# Reading a minibinder interface on phosphoribosylformylglycinamidine synthase

The surface this binder covers on bacterial phosphoribosylformylglycinamidine synthase is made of short helices, several strands and their connecting loops, with hydrophobic patches lying among charged side chains. The binder is a helical protein of 63 residues.

Target sequence: MTSGQQTWRIEIINRDDVVDAIGDGLCDDITDLGIRGIEKARYVRLYALQGDLSEQEVDTVAAQLLADPVTQNYRYHQDGSLDAEAGQWSVEVWFRPGVTDAAGDTTMKGVRDLGISGITAAETGRGYIISGRVTKEQVDMICRRLLANDVIERYQYYIGV

Starting binder: MERKRRRVLREGAEQRQFYKNFEPEDAYDDYEQYIRQAYPEGSPERAVGDEVLARFAEELARR

Here is the predicted structure of the unmutated complex.
């Protein structure tokens, strides 16, 4: 039983049978960039919660505050990054240190309003799952041209295994 | 301007999706903070962000 600070990752994504307009639009933008191997892009909303948080509390946050139960699925875990299937790319975009994450502050308020007082920090990010014949160099270009505002944001990406 | 506009509009859509279960006024205030941090006053991106904010304000007024 954990009795100290923990970090929980929560990932919110549209159900497969719900249109992902954000992902679809991104896929079109990637094609317009000249990356013809792109097949699909999916949008994922990311949260990093820190505090003395049980799995049950994290599930409550995801189910009752963060995800739309009709249109979205959620997952959470204590370690790791946005998962992608083998051959897909996962991309994460987060605020740089020192930048105000106002959505994180709003998330903190919402979590505390649910009666979950052990939370000490909340950060928000954007996740993207990119499928197709897309090279590492092309993913970096996608991040720089389409996804991250370099002034206030940082990005990272991984190939799925 | 076309690619820059689409990027900022996508950021606005991401913002709306995030705030489905939150107060709409928080969505407005938080997006305004993002735009001010991200884009210089007078930039094309700031102008698109202001357009998105005006849309949020219209939606708030209808509630």
């Amino acid at each position: 039983m954990t009795s100290g600070q923990q970090t929980w990752r929560i990932e919110i994504i549209n159900r497969d049978d719900v249109v992902d307009a954000i992902g679809d639009g991104l896929c079109d933008d990637i094609t317009d960039l000249g990356i013809r191997g792109i097949e699909k892009a999916r949008y994922v909303r990311l949260y990093a919660l820190q505090g003395d948080l049980s799995e049950q509390e994290v599930d409550t946050v995801a189910a009752q505050l963060l995800a739309d139960p009709v249109t979205q699925n959620y997952r959470y875990h204590q370690d790791g990054s946005l998962d992608a299937e083998a051959g897909q790319w996962s991309v994460e975009v987060w605020f740089r240190p020192g930048v105000t994450d106002a959505a994180g502050d709003t998330t903190m308020k919402g979590v505390r309003d649910l009666g979950i007082s052990g939370i000490t920090a909340a950060e928000t990010g954007r996740g993207y799952i990119i499928s197709g014949r897309v090279t590492k160099e092309q993913v970096d270009m996608i991040c720089r041209r389409l996804l991250a505002n370099d002034v206030i944001e940082r990005y990272q990406y991984y190939i799925g295994v | 301007m076309e690619r820059k506009r689409r990027r900022v509009l996508r950021e606005g859509a991401e913002q709306r999706q995030f705030y489905k279960n939150f107060e709409p006024e928080d969505a407005y205030d938080d997006y305004e903070q993002y735009i001010r941090q991200a884009y210089p006053e007078g930039s094309p991106e700031r102008a698109v962000g202001d357009e998105v904010l005006a849309r949020f304000a219209e939606e708030l007024a209808r509630r």

All structures and outcomes here are computed, and none has been checked by experiment. Each variant mutates the template, meaning the best binder so far, and is compared with it. Residues belong to the binder unless marked as the target's.

## 1. Positions 10, 22 and 38

Arg10 lies against target Ile22 and Leu26, forms a salt bridge with target Asp29 and hydrogen-bonds to the target's Leu146 backbone. Phe22 rests on target Leu65, Leu66, Thr106 and Thr107, and Ala38 on target Ile152. What follows from Arg10 to His, Phe22 to Asp and Ala38 to Asp?

Result: Predicted affinity falls sharply, and the binder cannot be placed reliably. Losing arginine's reach and putting two charges against largely hydrophobic surfaces could each contribute.

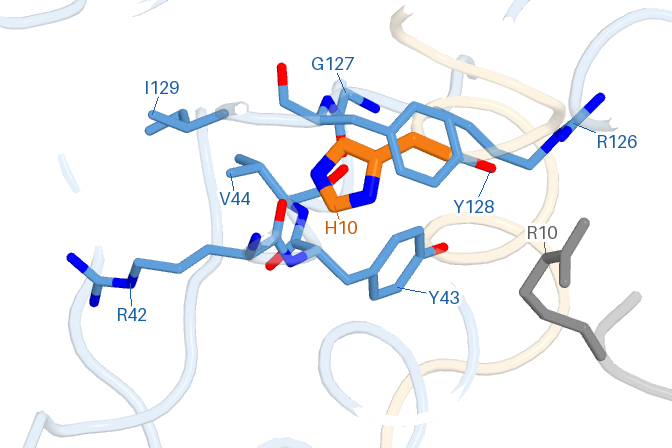
Arg10 to His, overlaid on the starting pose, with target Tyr43, Arg126 and Tyr128; old side chains are gray, new ones orange and target residues blue. Only one of the repeated predictions is pictured each time, with dashes for its possible hydrogen bonds; only those that persist from model to model count as bonds in the text.

## 2. Positions 16 and 18

Arg16 has no lasting contact with the target, while Phe18 sits among target Arg45, Tyr47, Ala103 and Thr124. How does Arg16 to Ala with Phe18 to Leu fare?

Result: Predicted binding is improved, and this becomes the template. Leu18 keeps all those partners except Tyr47, and Glu14 gains a backbone hydrogen bond to target Arg45. Leucine may fit more easily, though Ala16, still making no contact, could help by favoring the helix.

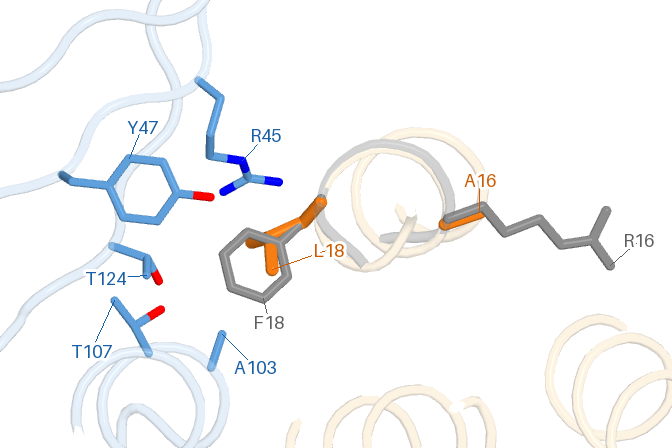
Phe18 to Leu and Arg16 to Ala, with target Arg45, Tyr47, Ala103 and Thr124.

## 3. Positions 17, 30 and 32

Gln17 touches target Tyr43 and hydrogen-bonds to target Asn14. Asp30 touches target Ala102 and hydrogen-bonds to target Thr106, while Glu32 makes no contact. What do Gln17 to Glu, Asp30 to Val and Glu32 to Arg do?

Result: The variant ranks worse. Glu17 gains a salt bridge to target Arg45 and a hydrogen bond to target Gln72, but Val30 cannot bond to the threonine, and Arg3 and Arg7 leave target Leu146. The losses may outweigh the gains.

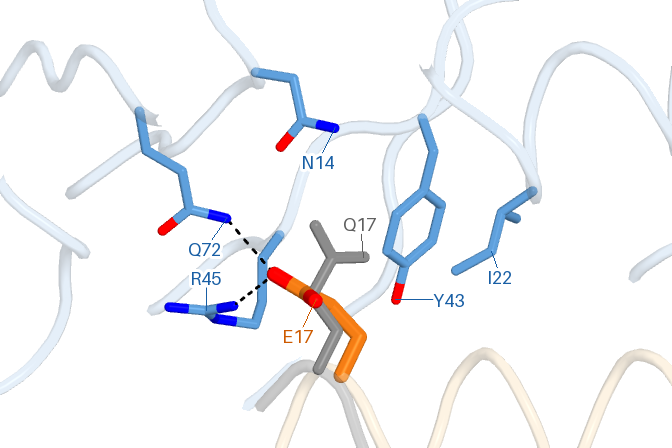
Gln17 to Glu, with target Asn14, Tyr43, Arg45 and Gln72.

## 4. Positions 17, 20 and 30

Lys20 forms a salt bridge with target Asp68. What if Lys20 to Arg accompanies Gln17 to Glu and Asp30 to Val?

Result: Predicted binding is reduced. Arg20 keeps the bridge and bonds to target Thr71, but also approaches the like-charged target Arg45. Glu17 finds its new partners again and Val30 again lacks the hydrogen bond, leaving no clear single cause.

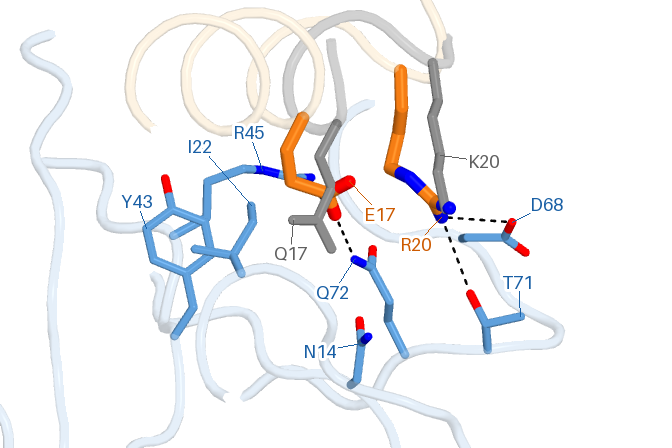
Gln17 to Glu and Lys20 to Arg, with target Arg45, Asp68, Thr71 and Gln72.

## 5. Positions 17, 20 and 55

Arg55, in the third helix, lies away from the interface. How does Arg55 to Ala combine with Gln17 to Glu and Lys20 to Arg?

Result: The combination is predicted to be severely damaging. Glu17 and Arg20 still form their salt bridges, so the contacts do not explain the size of the drop. Arg55 might support the binder's own fold.

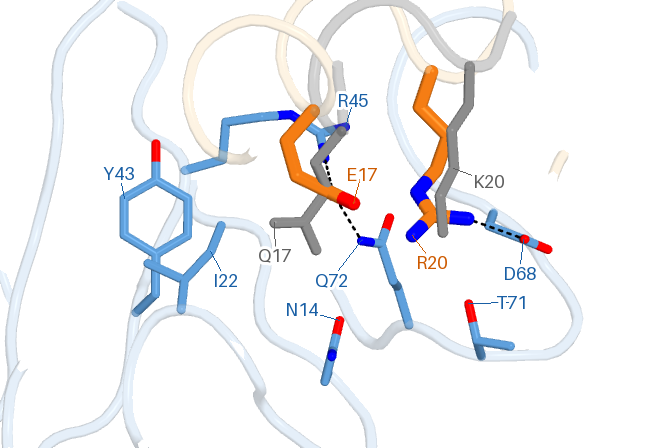
Gln17 to Glu and Lys20 to Arg, with target Tyr43, Arg45, Asp68 and Gln72.

## 6. Positions 6, 10 and 33

Arg6 pairs with target Asp29 and Asp32, Arg10 also pairs with target Asp29, and Gln33 touches target Ala102. What is the effect of Arg6 to Ile, Arg10 to Asn and Gln33 to Leu?

Result: Predicted affinity falls steeply. Ile6 only grazes target Asp29, Asn10 keeps just a hydrogen bond to it, and Leu33 shifts to target Thr100. The acidic patch probably needs the long, positive side chains it has lost.

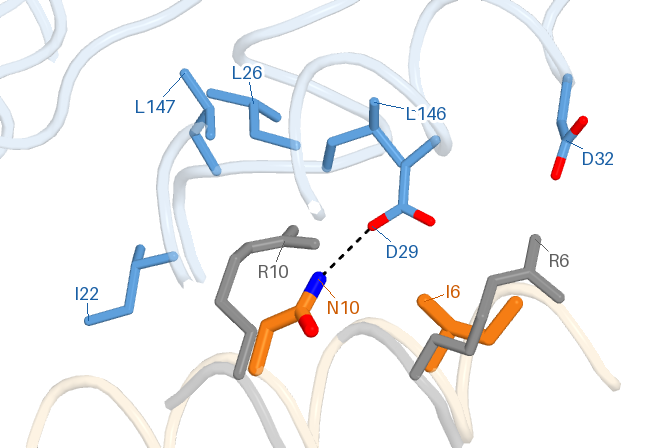
Arg10 to Asn and Arg6 to Ile, with target Ile22, Leu26, Asp29 and Asp32.

## 7. Positions 7, 17 and 19

Arg7 touches target Leu146 and bonds to target Asn149 and nearby backbone. Gln17 meets target Asn14 and Tyr43, and Tyr19 covers target Ala103 and Thr106. Where do Arg7 to Lys, Gln17 to Glu and Tyr19 to Val lead?

Result: The variant ranks better, and all three mutations enter the template. Lys7 gives up the backbone bonds, Val19 makes no lasting contact, and Leu18 reaches target Tyr47. Glu17 engages target Arg45 and Gln72, but it also does so in three poorer variants, so any benefit seems to depend on the accompanying mutations.

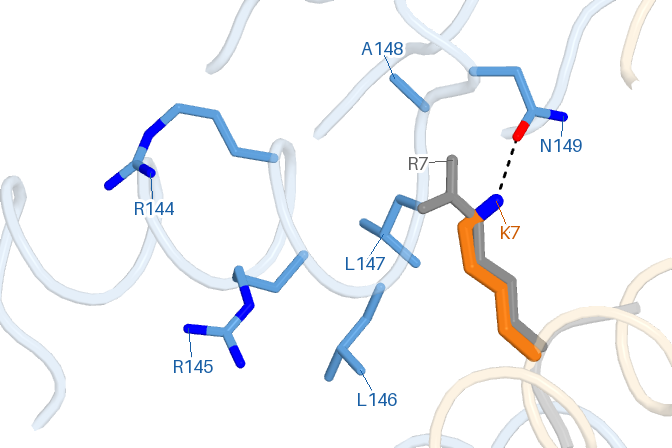
Arg7 to Lys, with target Arg145, Leu146, Ala148 and Asn149.

## 8. Positions 20, 38 and 44

Lys20 now sits near target Arg45, Ala38 touches target Asn149, and Pro44 is off the interface. What comes of Lys20 to Arg, Ala38 to Gly and Pro44 to Glu?

Result: Predicted binding is essentially unchanged, so the template stays. Arg20 pairs with target Asp68, and Gly38 makes a backbone hydrogen bond to target Asn149, without a net benefit.

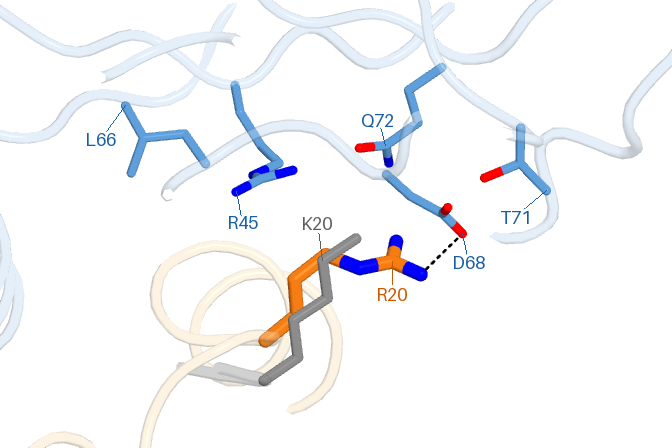
Lys20 to Arg, with target Arg45, Asp68 and Gln72.

## 9. Positions 14 and 38

Glu14 lies against target Ile22 and Tyr43, pairs with target Arg126 and bonds to target Tyr128. Ala38 adjoins target Asn149. How do Glu14 to Asp and Ala38 to Gln fare?

Result: They are predicted to impair binding greatly, and no dependable bound structure emerges. Aspartate may be too short for its site, glutamine too large for its own, or both.

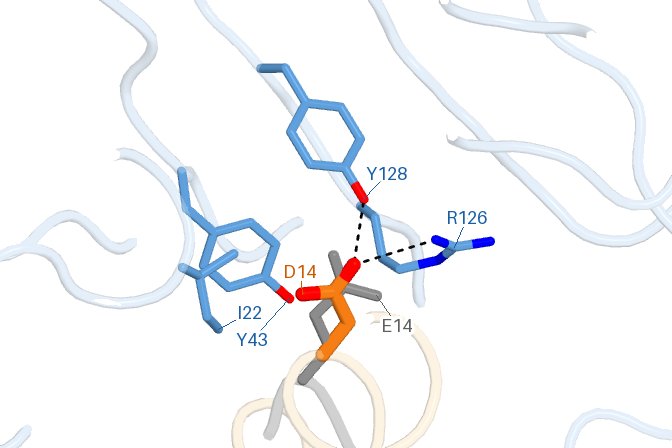
Glu14 to Asp, with target Ile22, Tyr43, Arg126 and Tyr128.

## 10. Positions 7, 12 and 30

Lys7 contacts target Leu146 and Asn149, Gly12 contacts nothing on the target, and Asp30 bonds to target Thr106. What happens with Lys7 to Arg, Gly12 to Ala and Asp30 to Val?

Result: The set is predicted to be tolerated, but is not carried forward. Arg7 regains its backbone bonds, while Val30 stays on target Ala102 and Ala103 without the hydrogen bond. That bond therefore appears dispensable here.

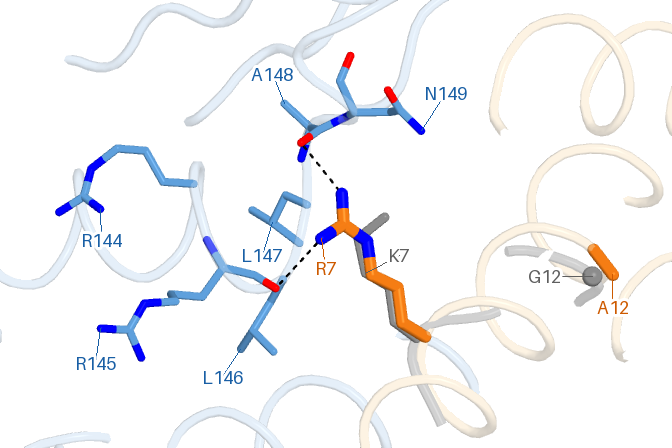
Lys7 to Arg and Gly12 to Ala, with target Arg145, Leu146 and Ala148.

## 11. Positions 29, 38 and 56

The binder's Asp29 and Phe56 have no stable target partners, and Ala38 touches target Asn149. What do Asp29 to Arg, Ala38 to Gly and Phe56 to Met bring?

Result: Predicted affinity rises, making this the template. Arg29 bonds to target Thr106 despite the nearby target Lys109, Gly38 makes its backbone bond to target Asn149, and Val19 settles on target Ala103 and Thr106. Gly38 brings no net gain in variant 8, so Arg29 or the noncontacting Met56 may matter too.

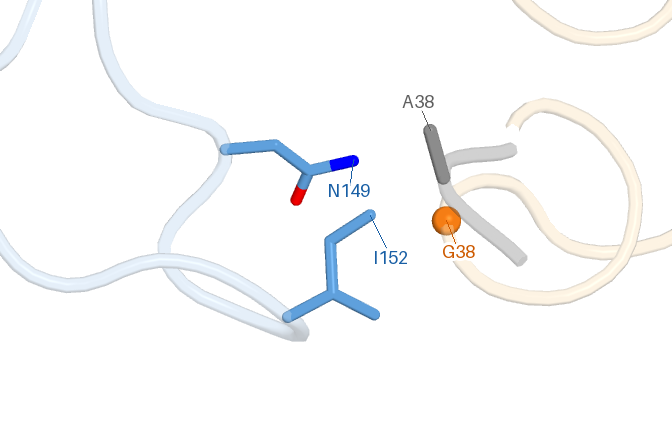
Ala38 to Gly, with target Asn149 and Ile152.

## 12. Positions 14 and 17

Glu14 pairs with target Arg126 and Glu17 with target Arg45, each adding hydrogen bonds. What is predicted for Glu14 to Leu with Glu17 to Trp?

Result: The variant ranks far worse. Leu14 keeps the packing but no polar bonds, Trp17 touches only target Tyr43, and Leu18 loses target Arg45 and Tyr47. Hydrophobic bulk seems a poor substitute for charge pairing here.

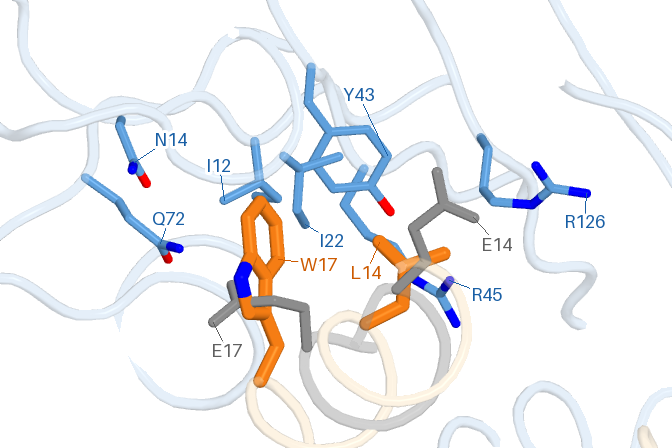
Glu14 to Leu and Glu17 to Trp, with target Tyr43, Arg45 and Arg126.

## 13. Positions 13, 14 and 22

Ala13 and Glu14 both touch target Ile22, and Phe22 lies on target Leu65, Thr106, Thr107 and Gly110. What follows from Ala13 to Lys, Glu14 to Asp and Phe22 to Tyr?

Result: Predicted binding is greatly reduced. Asp14 keeps its bonds to target Arg126 and Tyr128, but it and Arg10 lose target Ile22, which Lys13 only brushes. Tyr22 loses target Gly110. Looser packing may be the cause, despite the surviving salt bridge.

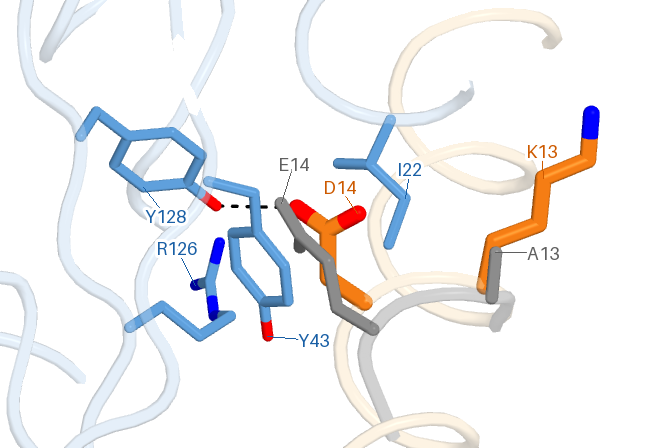
Glu14 to Asp and Ala13 to Lys, with target Ile22, Tyr43, Arg126 and Tyr128.

## 14. Positions 17, 21 and 26

Glu17 engages target Arg45 and Gln72, Asn21 bonds to the backbone of target Leu65 and Leu66, and Asp26 touches target Thr106. How do Glu17 to Ile, Asn21 to Arg and Asp26 to Glu compare?

Result: Predicted affinity drops a long way. Ile17 loses the salt bridge and the bond to target Gln72, while Arg21 switches to the backbone of target Gln64 and Ala67. Glu26 gains a bridge to target Lys109, apparently too little to compensate.

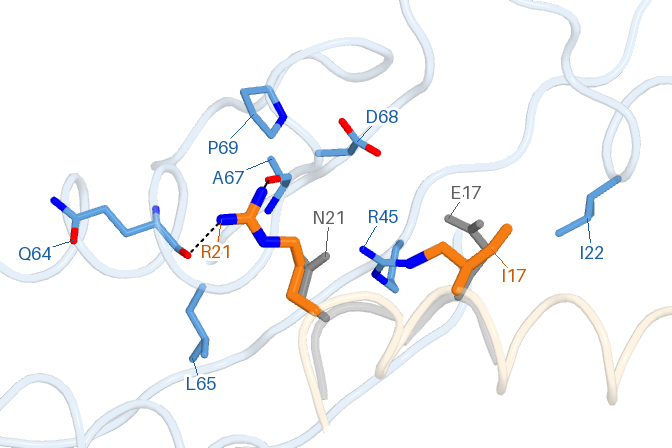
Glu17 to Ile and Asn21 to Arg, with target Arg45, Gln64, Leu65 and Ala67.

## 15. Positions 3, 7 and 34

Arg3 touches target Leu33 and Leu146 near target Arg145, and Lys7 also touches target Leu146. Tyr34 lies on target Phe95 and Ile152 and bonds to target Glu153. What about Arg3 to Met, Lys7 to Gln and Tyr34 to Phe?

Result: Predicted binding is about the same, and the template is kept. The new residues preserve the hydrophobic contacts, suggesting that packing matters more here than the charges or the tyrosine hydroxyl.

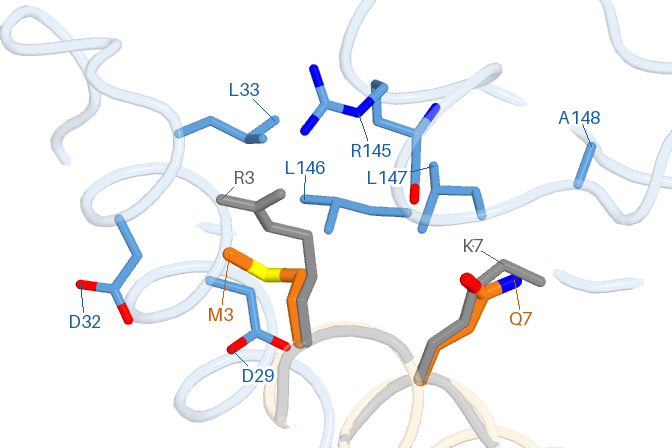
Arg3 to Met and Lys7 to Gln, with target Leu33, Arg145 and Leu146.

## 16. Positions 13, 22 and 30

Ala13 touches target Ile22, Phe22 spans target Leu65 and Thr107, and Asp30 bonds to target Thr106. What do Ala13 to Val, Phe22 to Leu and Asp30 to Tyr do?

Result: They are predicted to be strongly damaging. Val13 and Tyr30 keep the old contacts, but Leu22 loses its hold on the target and Glu17 loses its salt bridge. The missing ring is a plausible cause, though it is not tested alone.

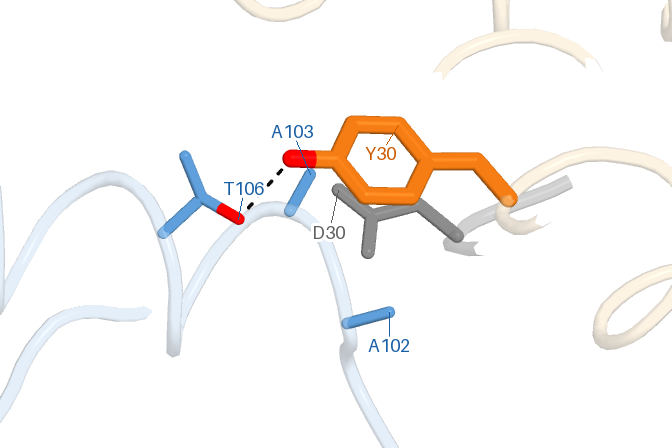
Asp30 to Tyr, with target Ala102, Ala103 and Thr106.

## 17. Positions 10 and 29

Arg10 links target Asp29 with the target's Leu146 backbone, and Arg29 bonds to target Thr106. How does Arg10 to Tyr with Arg29 to Leu fare?

Result: The variant ranks much worse, with no trustworthy placement on the target. Every variant replacing Arg10 suffers a large predicted loss, which suggests that its charge and reach matter, although other mutations always accompany it.

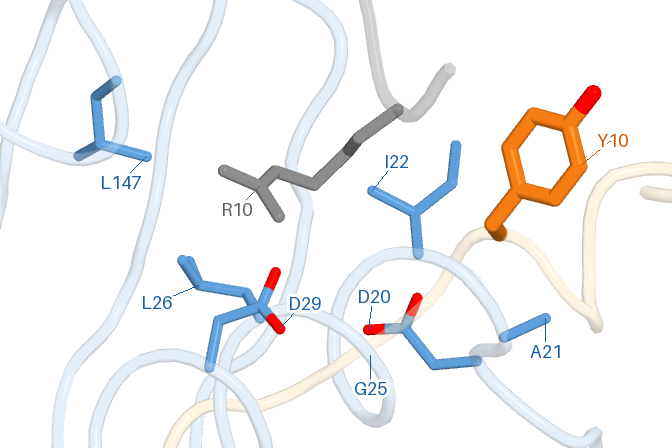
Arg10 to Tyr, overlaid on the template's pose, with target Ile22, Leu26 and Asp29.

## 18. Positions 20, 21 and 38

Lys20 is near target Arg45, Asn21 bonds to the backbone of target Leu65 and Leu66, and Gly38 bonds to target Asn149. What is the effect of Lys20 to Leu, Asn21 to His and Gly38 to Leu?

Result: Predicted binding is sharply reduced. Leu20 scarcely reaches target Asp68, while His21 and Leu38 trade hydrogen bonds for packing. The larger side chains may hold the binder away, as Val19 also loses its contacts.

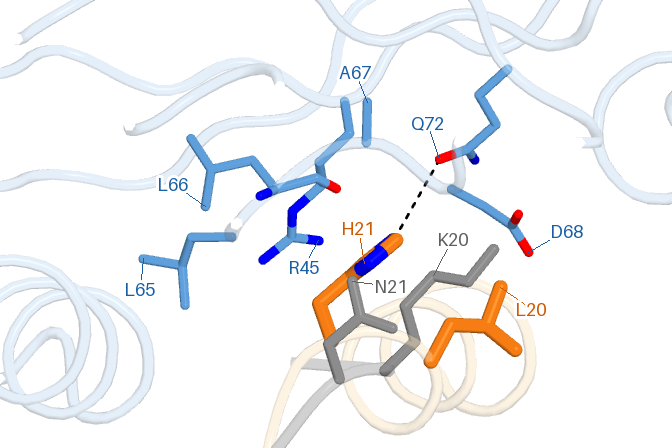
Asn21 to His and Lys20 to Leu, with target Leu65, Leu66 and Asp68.

## 19. Positions 17 and 18

Glu17 engages target Arg45 and Gln72. Leu18 fits among target Arg45, Tyr47, Ala103 and Thr124, with a backbone bond to that tyrosine. What comes of Glu17 to Asp and Leu18 to Tyr?

Result: The pair is predicted to impair binding heavily. Asp17 keeps the salt bridge but loses target Gln72, and Tyr18 loses target Thr124 and the backbone bond. A shorter acid beside a bulkier ring probably spoils the fit.

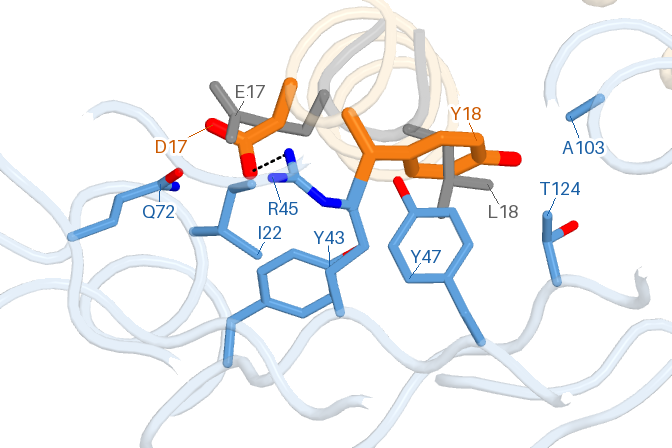
Leu18 to Tyr and Glu17 to Asp, with target Arg45, Tyr47, Gln72 and Thr124.

## What this target wants from a binder

The best design is variant 11, which ranks far better than the start and has a confidently predicted interface. It carries Lys7, Ala16, Glu17, Leu18, Val19, Arg29, Gly38 and Met56.

Final binder: MERKRRKVLREGAEQAELVKNFEPEDAYRDYEQYIRQGYPEGSPERAVGDEVLARMAEELARR

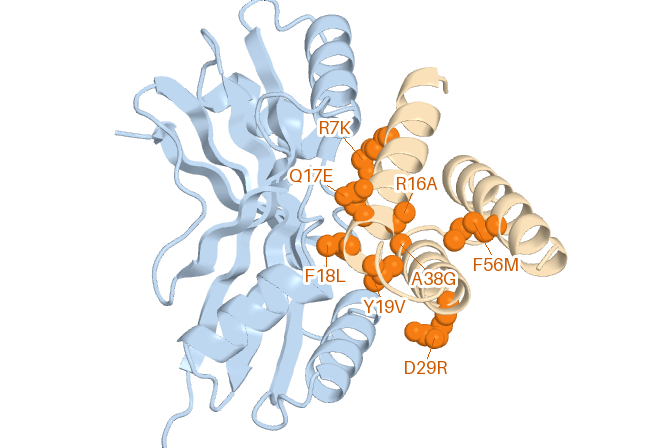
The final complex, with the target pale blue, the binder pale orange and the side chains that differ from the start as orange spheres.

Because the mutations come in groups, each position's role is an inference. Along the first helix, the predictions favor long, charged side chains: Arg6 and Arg10 against the target's Asp29 patch, Glu14 against target Arg126 and, in the right company, Glu17 against target Arg45. They also favor a small Ala13 beside target Ile22 and a compact, hydrophobic Leu18.

Beyond that helix, they favor Asn21 for backbone hydrogen bonds, Phe22 against target Leu65 and Thr107, an aromatic ring at 34 against target Phe95 and Ile152, and glycine or alanine at 38. Positions 3 and 7 appear more forgiving, provided they still cover target Leu146.

The predictions disfavor replacing Arg10 or Phe22, shortening the glutamates at 14 and 17 or making them hydrophobic, and putting anything larger than alanine at 38.